Researcher: The target is a Roadblock/LAMTOR2 domain-containing protein from Myxococcia.

Target sequence: MDFRDHLQKIAEGVDGTLFATLMGYDGVAVAEFQADTNGEAQIDVPSLLVEYSAVLAQITRNASPDAGKLEELSMKSERLTTIIRPVSQEYFLALALRPEANAGKGRYLLRINAPKIQQDLH

Starting minibinder: SDAEIRATNRASRDVVIKYFEAKEPEEFLEAARQLEALLAQMEAVGRDSPRGQRFIRVIRSQIRKFRKFAERARAAQ

Predicted structure:
């Protein structure tokens, strides 16, 4: 199963998913899945994730030895919920959801699928 | 122009997505060659743009990554 298929499976598991991606901390997606929006105006998730990737890189670089490495970050804004789960030193999963979507299910699906994706990374 | 810079960046992203799950050294080297052509294009259209300069750095980083992937894949043969 390739990375896009993993992303599609996660995205289809949560009603209200807009976008899922496997992205490097350099802001470059290595796989992505875009959900159908029925022609509605779309949030520019790639631009947001580039900004988020720079911040995430700094958080990861400065992680406390006592608290350990970052496992999850959720950002809830007025029109978008973004859930991020690191999968390696170089890559993270991101799931973008409508605000009314089940974020808890999104977090669960990222958690159970992250080891499968990490296993296939270079 | 900004349109050309954005289009060139999209093309580079498409190359990365296409080849990231490759297995053979030759495939990774082909990705690097395509990215080198896009780097030259970005240098032409984005030289005087802060956004273009950022994309130049990113494309160079991706070229180095794919060359490293090819080296690792060859060593595993």
């Amino acid at each position: 199963m390739d990375f896009r298929d993993h992303l599609q499976k996660i995205a289809e598991g949560v009603d209200g998913t807009l976008f899922a991606t496997l992205m490097g901390y350099d802001g470059v997606a290595v796989a992505e899945f875009q959900a159908d929006t029925n022609g509605e105006a779309q949030i520019d998730v790639p631009s947001l994730l580039v900004e988020y990737s720079a911040v995430l890189a700094q958080i990861t670089r400065n992680a406390s030895p006592d608290a350990g490495k970052l496992e999850e970050l959720s950002m809830k804004s007025e029109r978008l919920t973004t859930i991020i789960r690191p999968v390696s030193q170089e890559y993270f999963l991101a799931l973008a959801l409508r605000p009314e979507a089940n974020a808890g299910k999104g977090r669960y699906l990222l958690r159970i699928n992250a080891p499968k994706i990490q296993q296939d990374l270079h | 122009s900004d349109a050309e810079i954005r289009a060139t960046n999209r093309a580079s992203r498409d190359v990365v997505i296409k080849y990231f799950e490759a297995k053979e050294p030759e495939e990774f080297l082909e990705a690097a060659r395509q990215l080198e052509a896009l780097l030259a294009q970005m240098e032409a259209v984005g030289r005087d743009s802060p956004r273009g300069q950022r994309f130049i750095r990113v494309i160079r980083s991706q070229i180095r990554k794919f060359r490293k992937f090819a080296e690792r894949a060859r060593a595993a043969q």

Modeller: All the structures and binding effects here are computed, reflecting a prediction model's assessment of the interface, and none is measured.

Researcher: What does Phe20Tyr do in the binder's first helix?

Modeller: It is predicted to boost binding greatly. Both rings nestle against target Phe3, Val30, Tyr91, Leu121 and His122, and both residues hydrogen-bond to His122 through their backbone. Tyrosine adds a hydrogen bond from its hydroxyl to the backbone of target His122, which probably explains the gain. This mutant becomes the template, the design on which further mutations are made.

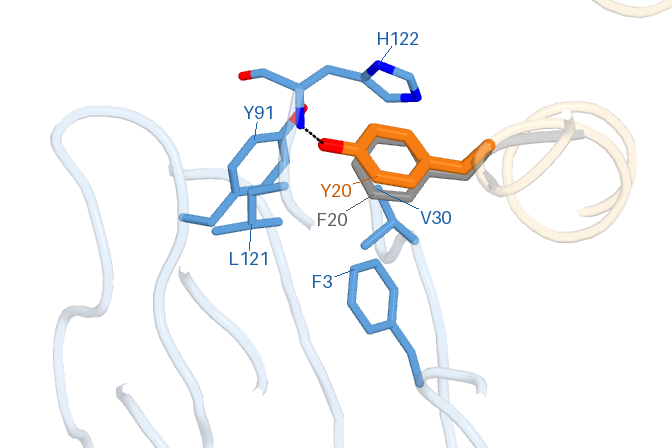
Phe20Tyr, with the old side chain in gray, the new one in orange, and target Phe3, Val30, Tyr91, Leu121 and His122 in blue. Throughout, dashed lines are the polar contacts of just the one model drawn; the text follows the consensus of the predictions, so the two can differ.

Researcher: How about Val16Pro, in the same helix?

Modeller: Computed binding goes down sharply. Valine rests against target Val28 and Val30, whereas the proline mutant cannot be placed reliably on the target. Proline lacks the backbone NH that a helix needs for its hydrogen bonds, so it may distort this part of the binding face. The template keeps valine.

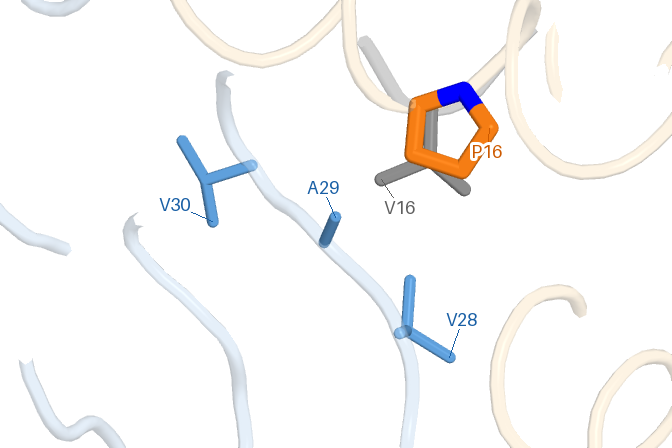
Val16Pro beside target Val28, Ala29 and Val30.

Researcher: And Val16Phe?

Modeller: That comes out ahead in the prediction and becomes the template. The ring meets the same target valines, 28 and 30, and plausibly covers them more fully. Elsewhere, binder Arg54 gains a salt bridge to target Glu51 and binder Arg13 reaches target Pro46. There are apparent costs too: binder Tyr20 loses touch with target Tyr91 and Leu121, and binder Asp14 approaches the like-charged target Glu32.

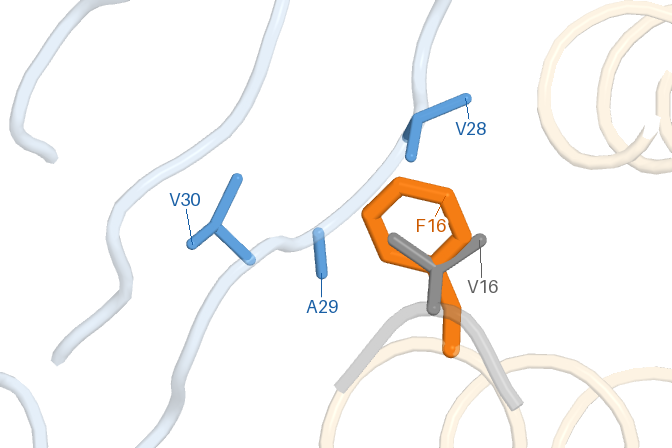
Val16Phe with target Val28, Ala29 and Val30.

Researcher: What happens with Asp14Glu, also in helix 1?

Modeller: Computed binding is essentially unchanged. The glutamate has no consistent target partner, so the close approach to target Glu32 disappears, and binder Arg51 gains a salt bridge to target Glu51. Both changes look favorable, yet they bring no clear benefit, and Asp14 stays.

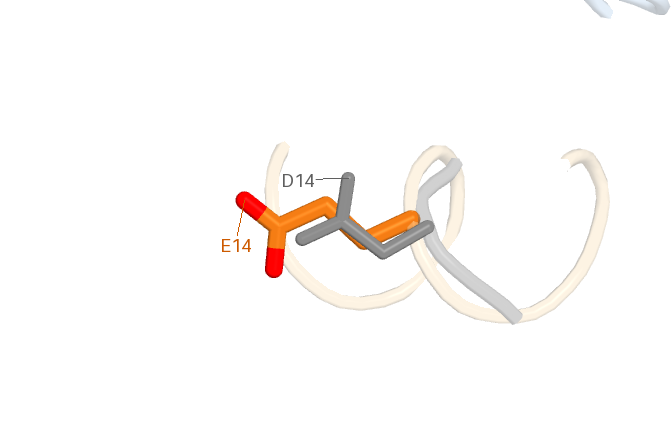
Asp14Glu, with no target residue near enough to be drawn.

Researcher: What about the pair Phe16His/Lys65Glu, in helices 1 and 3?

Modeller: It is a far poorer predicted binder, with no dependable placement. In the template, Phe16 covers target Val28 and Val30, while Lys65 forms a salt bridge with target Asp26 and lies against Val28. Histidine is more polar than phenylalanine, and glutamate would set one acid against another. Either mutation could be responsible, and neither is kept.

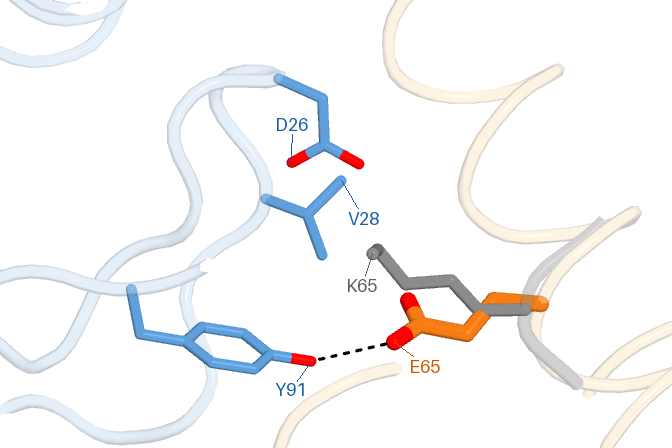
Lys65Glu with target Asp26, Val28 and Tyr91.

Researcher: How does Pro25Ala fare in helix 2?

Modeller: It comes out level in the prediction. Neither residue makes lasting contact with the target, which fits a position that contributes little to the interface. The template retains proline.

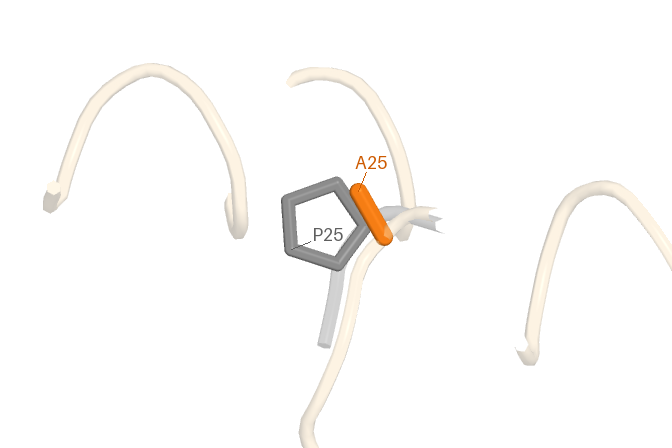
Pro25Ala, with no target residue within drawing range.

Researcher: And Asn9Thr/Lys65Asn, in helices 1 and 3?

Modeller: The pair is predicted to diminish binding severely and is set aside. No trustworthy bound arrangement emerges. Binder Asn9 only grazes target Ser47, whereas binder Lys65 pairs with target Asp26, a salt bridge that the short, neutral asparagine cannot make. That makes position 65 a plausible cause, although this mutant doesn't separate the two.

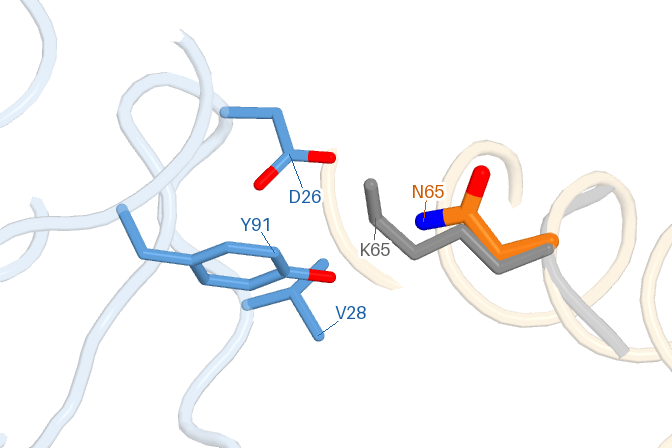
Lys65Asn laid onto the template's pose, with target Asp26, Val28 and Tyr91.

Researcher: What does Ile17Phe do in helix 1?

Modeller: It comes out far behind in the prediction. Isoleucine fits against target Val30, Ala31 and Glu32, and the ring adds Ala29. However, binder Tyr20 loses its hydrogen bond to the backbone of target His122, and binder Glu21 leaves target Phe3. The extra bulk may push the neighboring part of the binder out of position, and the mutation is dropped.

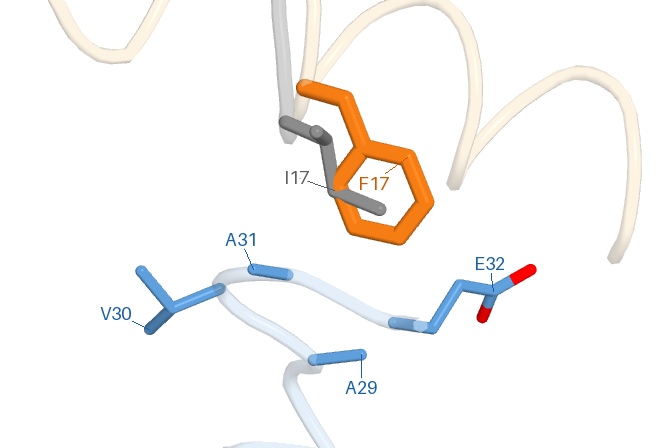
Ile17Phe against target Ala29, Val30, Ala31 and Glu32.

Researcher: And Ile17Leu?

Modeller: Computed binding goes down, though less steeply. Leucine keeps the contacts with target Val30, Ala31 and Glu32, and binder Asn9 gains a hydrogen bond to target Ser47. Yet the same interactions of binder Tyr20 and Glu21 vanish again. Since leucine matches isoleucine in size, the shape and branching of the side chain seem to matter as well as bulk. Ile17 stays.

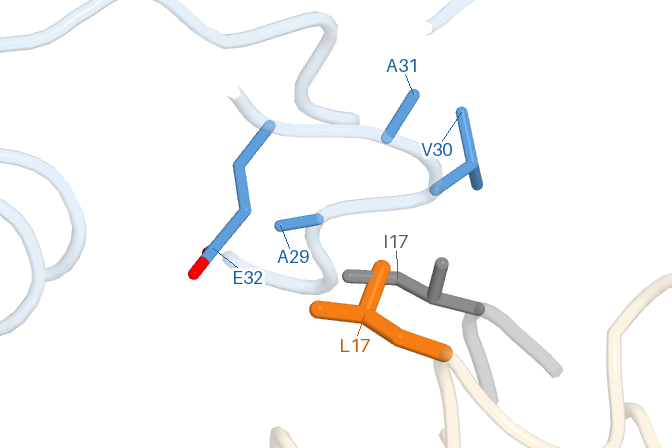
Ile17Leu alongside target Ala29, Val30, Ala31 and Glu32.

Researcher: What comes of Asn9Leu/Arg13Gln, both in helix 1?

Modeller: This is a better predicted binder and the new template. Binder Arg13 has a salt bridge to target Glu32 and touches Pro46, while Gln13 instead hydrogen-bonds to the backbone of target Gly27 and Ala29 and leans on Ala29. An amide suits exposed backbone because it can both donate and accept hydrogen bonds. Binder Leu9 brushes target Ser47, as asparagine does, and also Val50.

Meanwhile, binder Arg10 takes over the bridge to target Glu32, binder Arg51 pairs with target Glu51, and binder Ile17 reaches target Ala29, though binder Phe55 leaves target Ser47. The gain belongs to the pair, since neither mutation appears alone.

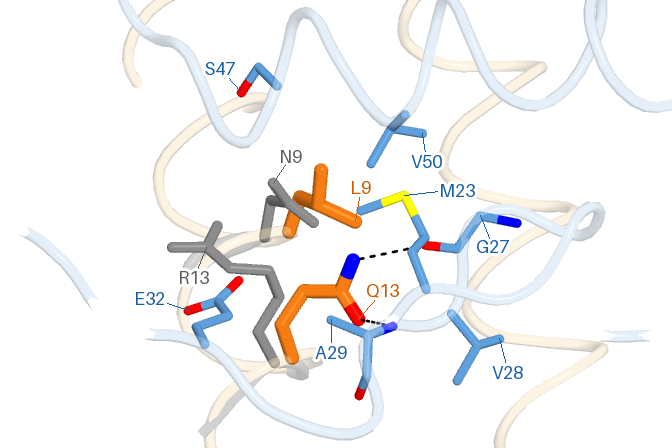
Asn9Leu/Arg13Gln among target residues including Gly27, Ala29, Glu32, Ser47 and Val50.

Researcher: How does Gln62Ile/Phe69Glu do in helix 3?

Modeller: It is predicted to diminish binding greatly, and the binder adopts a different pose. In the template, Gln62 lies against target Val28 and Phe69 against target His122. In the mutant, Ile62 meets target Glu51 instead, and Glu69 finds no regular partner. Trading an aromatic ring for an acid may release the hold on His122, but the isoleucine could also contribute to the shift. Neither is carried forward.

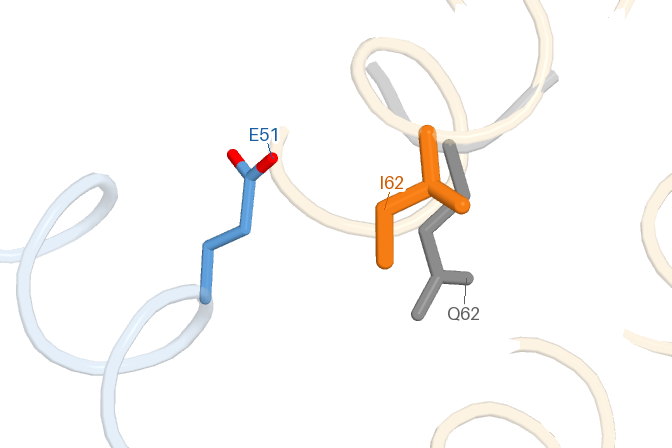
Gln62Ile near target Glu51, with the template laid onto the mutant's pose.

Researcher: What if the template receives Gln13Lys, back in helix 1?

Modeller: Computed binding goes down a long way, and the binder's position becomes uncertain. Lysine's charged side chain cannot accept a hydrogen bond, so it probably fails to reproduce glutamine's hold on the backbone of target Gly27 and Ala29. Positive charge alone is an incomplete explanation, because earlier templates tolerate arginine here. Gln13 remains.

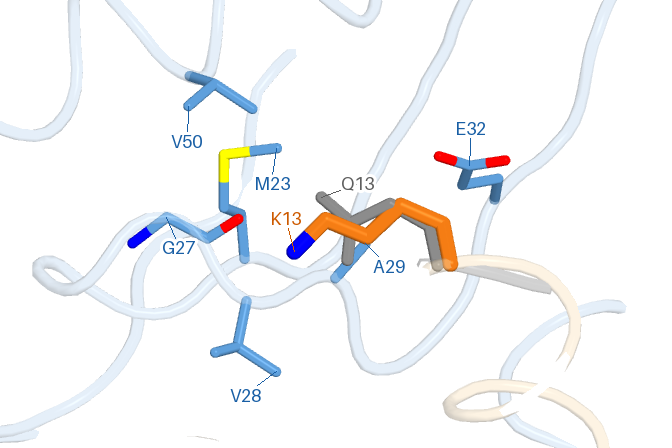
Gln13Lys laid onto the template's pose, with target Met23, Gly27, Val28, Ala29, Glu32 and Val50.

Researcher: And Arg51Glu, in helix 3?

Modeller: That mutant is a much poorer predicted binder. Binder Arg51 forms a salt bridge with target Glu51, which happens to share its number. After the charge reversal, the binder sits differently and its new glutamate merely skims target Val28. Replacing an attraction with a repulsion between two acids probably disfavors the original arrangement. The template keeps arginine.

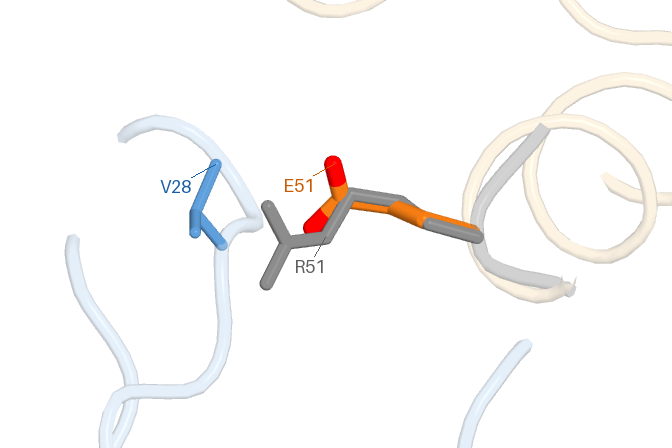
Arg51Glu near target Val28, with the template superimposed on the mutant's pose.

Researcher: What about Tyr20Phe/Ser61Arg, in helices 1 and 3?

Modeller: It comes out behind in the prediction and is not kept. Binder Phe20 still touches target Phe3 and Val30, but lacks tyrosine's contact and hydrogen bonds with His122. Binder Arg61 stays against target Asp26, bonding to its backbone where serine bonds to its side chain. Binder Phe69 also parts from target His122, and binder Val58 from target Val28. The earlier gain from Phe20Tyr alone suggests that the missing hydroxyl matters, though arginine may share the blame.

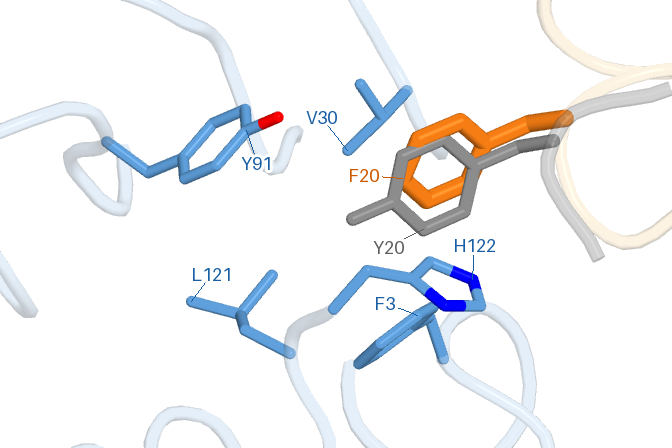
Tyr20Phe with target Phe3, Val30, Tyr91, Leu121 and His122.

Researcher: What does Phe16Met do in helix 1?

Modeller: It is predicted to diminish binding sharply. Phenylalanine covers target Val28 and Val30, whereas methionine has no sustained contact and the binder settles in another orientation. Being hydrophobic is apparently not enough. Both valine and phenylalanine support the interface here, so a less flexible side chain may be what this patch favors. Phe16 stays.

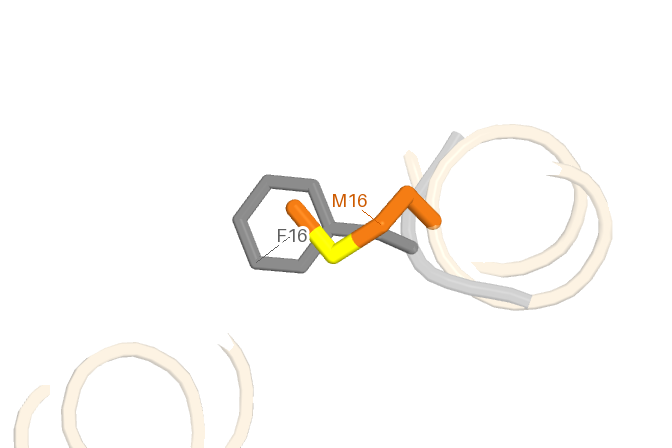
Phe16Met, with the template laid onto the mutant's pose and no target residue close enough to draw.

Researcher: How about Glu21Arg, in the loop after helix 1?

Modeller: Computed binding holds about steady. Both side chains rest on target Phe3, and arginine removes the like-charge encounter with target Asp2 without forming a salt bridge to it. That repulsion may cost little in a loop, where water could screen it. The template retains glutamate.

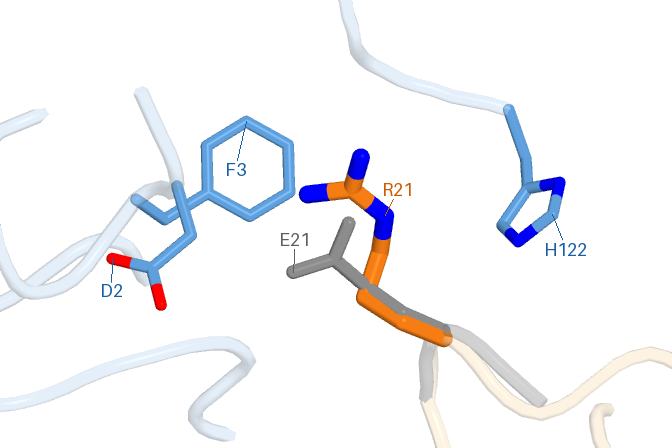
Glu21Arg beside target Asp2, Phe3 and His122.

Researcher: And Lys23Arg/Lys65Arg, in that loop and helix 3?

Modeller: The pair comes out far behind in the prediction, although both charges are preserved. Binder position 23 has no persistent target contact with either residue. Binder Lys65 bridges to target Asp26, but Arg65 pairs with target Glu51 instead, and binder Tyr20 loses its contact with target Phe3 and its hydrogen bonds to His122. The switch of partner may draw the binder out of alignment, though an effect of the loop mutation cannot be excluded. Both lysines stay.

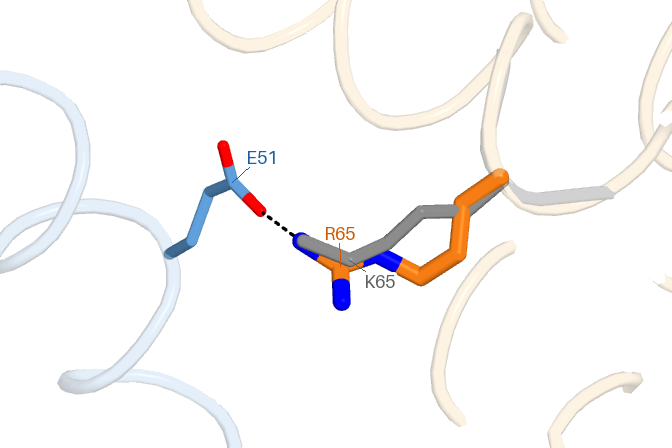
Lys65Arg with target Glu51, the template laid onto the mutant's pose.

Researcher: What happens with Arg6Met, early in helix 1?

Modeller: It is about as good a predicted binder as the template. Arginine's salt bridge to target Asp44 gives way to glancing contacts with Asp44 and Ser47, while binder Leu9 settles more firmly against target Val50. The bridge may contribute little, or the closer hydrophobic contact may offset its loss. The template is unchanged.

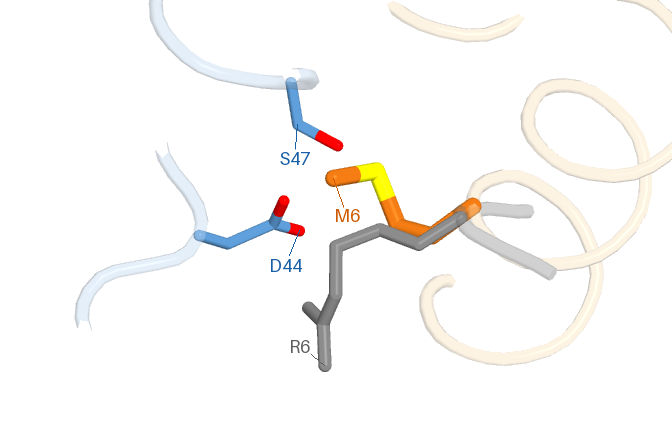
Arg6Met next to target Asp44 and Ser47.

Researcher: Which design is best overall?

Modeller: The template carrying Asn9Leu/Arg13Gln/Val16Phe/Phe20Tyr. It is a far better predicted binder than the starting design, and its interface is modelled with confidence.

Final sequence: SDAEIRATLRASQDVFIKYYEAKEPEEFLEAARQLEALLAQMEAVGRDSPRGQRFIRVIRSQIRKFRKFAERARAAQ

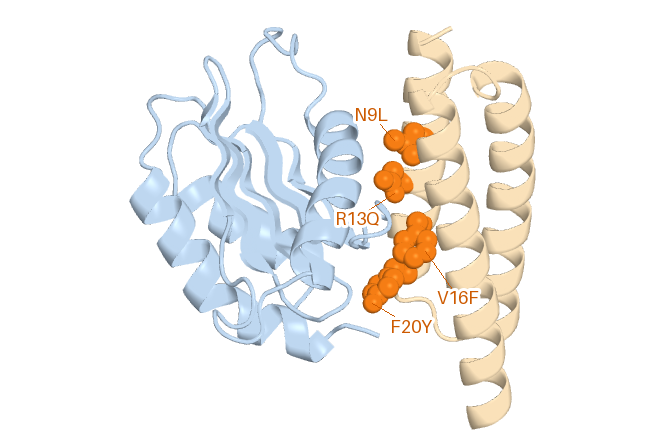
The whole final complex, with the target in pale blue, the binder in pale orange and the side chains that differ from the start as orange spheres.

Researcher: So what does this target want from a binder?

Modeller: The predictions favor a first helix that closely fits the target's stretch from Gly27 to Glu32. On the binder, that means phenylalanine at 16 over the two target valines, isoleucine at 17, and tyrosine at 20, whose hydroxyl reaches the backbone of target His122. Glutamine at 13, introduced together with leucine at 9, supplies hydrogen bonds to the target's backbone.

Around that core, the favored design sets positive side chains against the target's acids: binder Arg10 with target Glu32, binder Arg51 and Arg54 with target Glu51, and binder Lys65 with target Asp26. Binder Gln62 and Phe69 add contacts with target Val28 and His122, respectively. The evidence for positions 62, 65 and 69 comes only from double mutants, but every mutant that alters them falls far behind.

The predictions argue against proline or methionine at binder position 16, leucine or phenylalanine at 17, losing the hydroxyl at 20, lysine at 13 and an acid at 51. The substitutions at 6, 14, 21 and 25 make little difference, whereas in the core even a conservative swap can lower computed binding.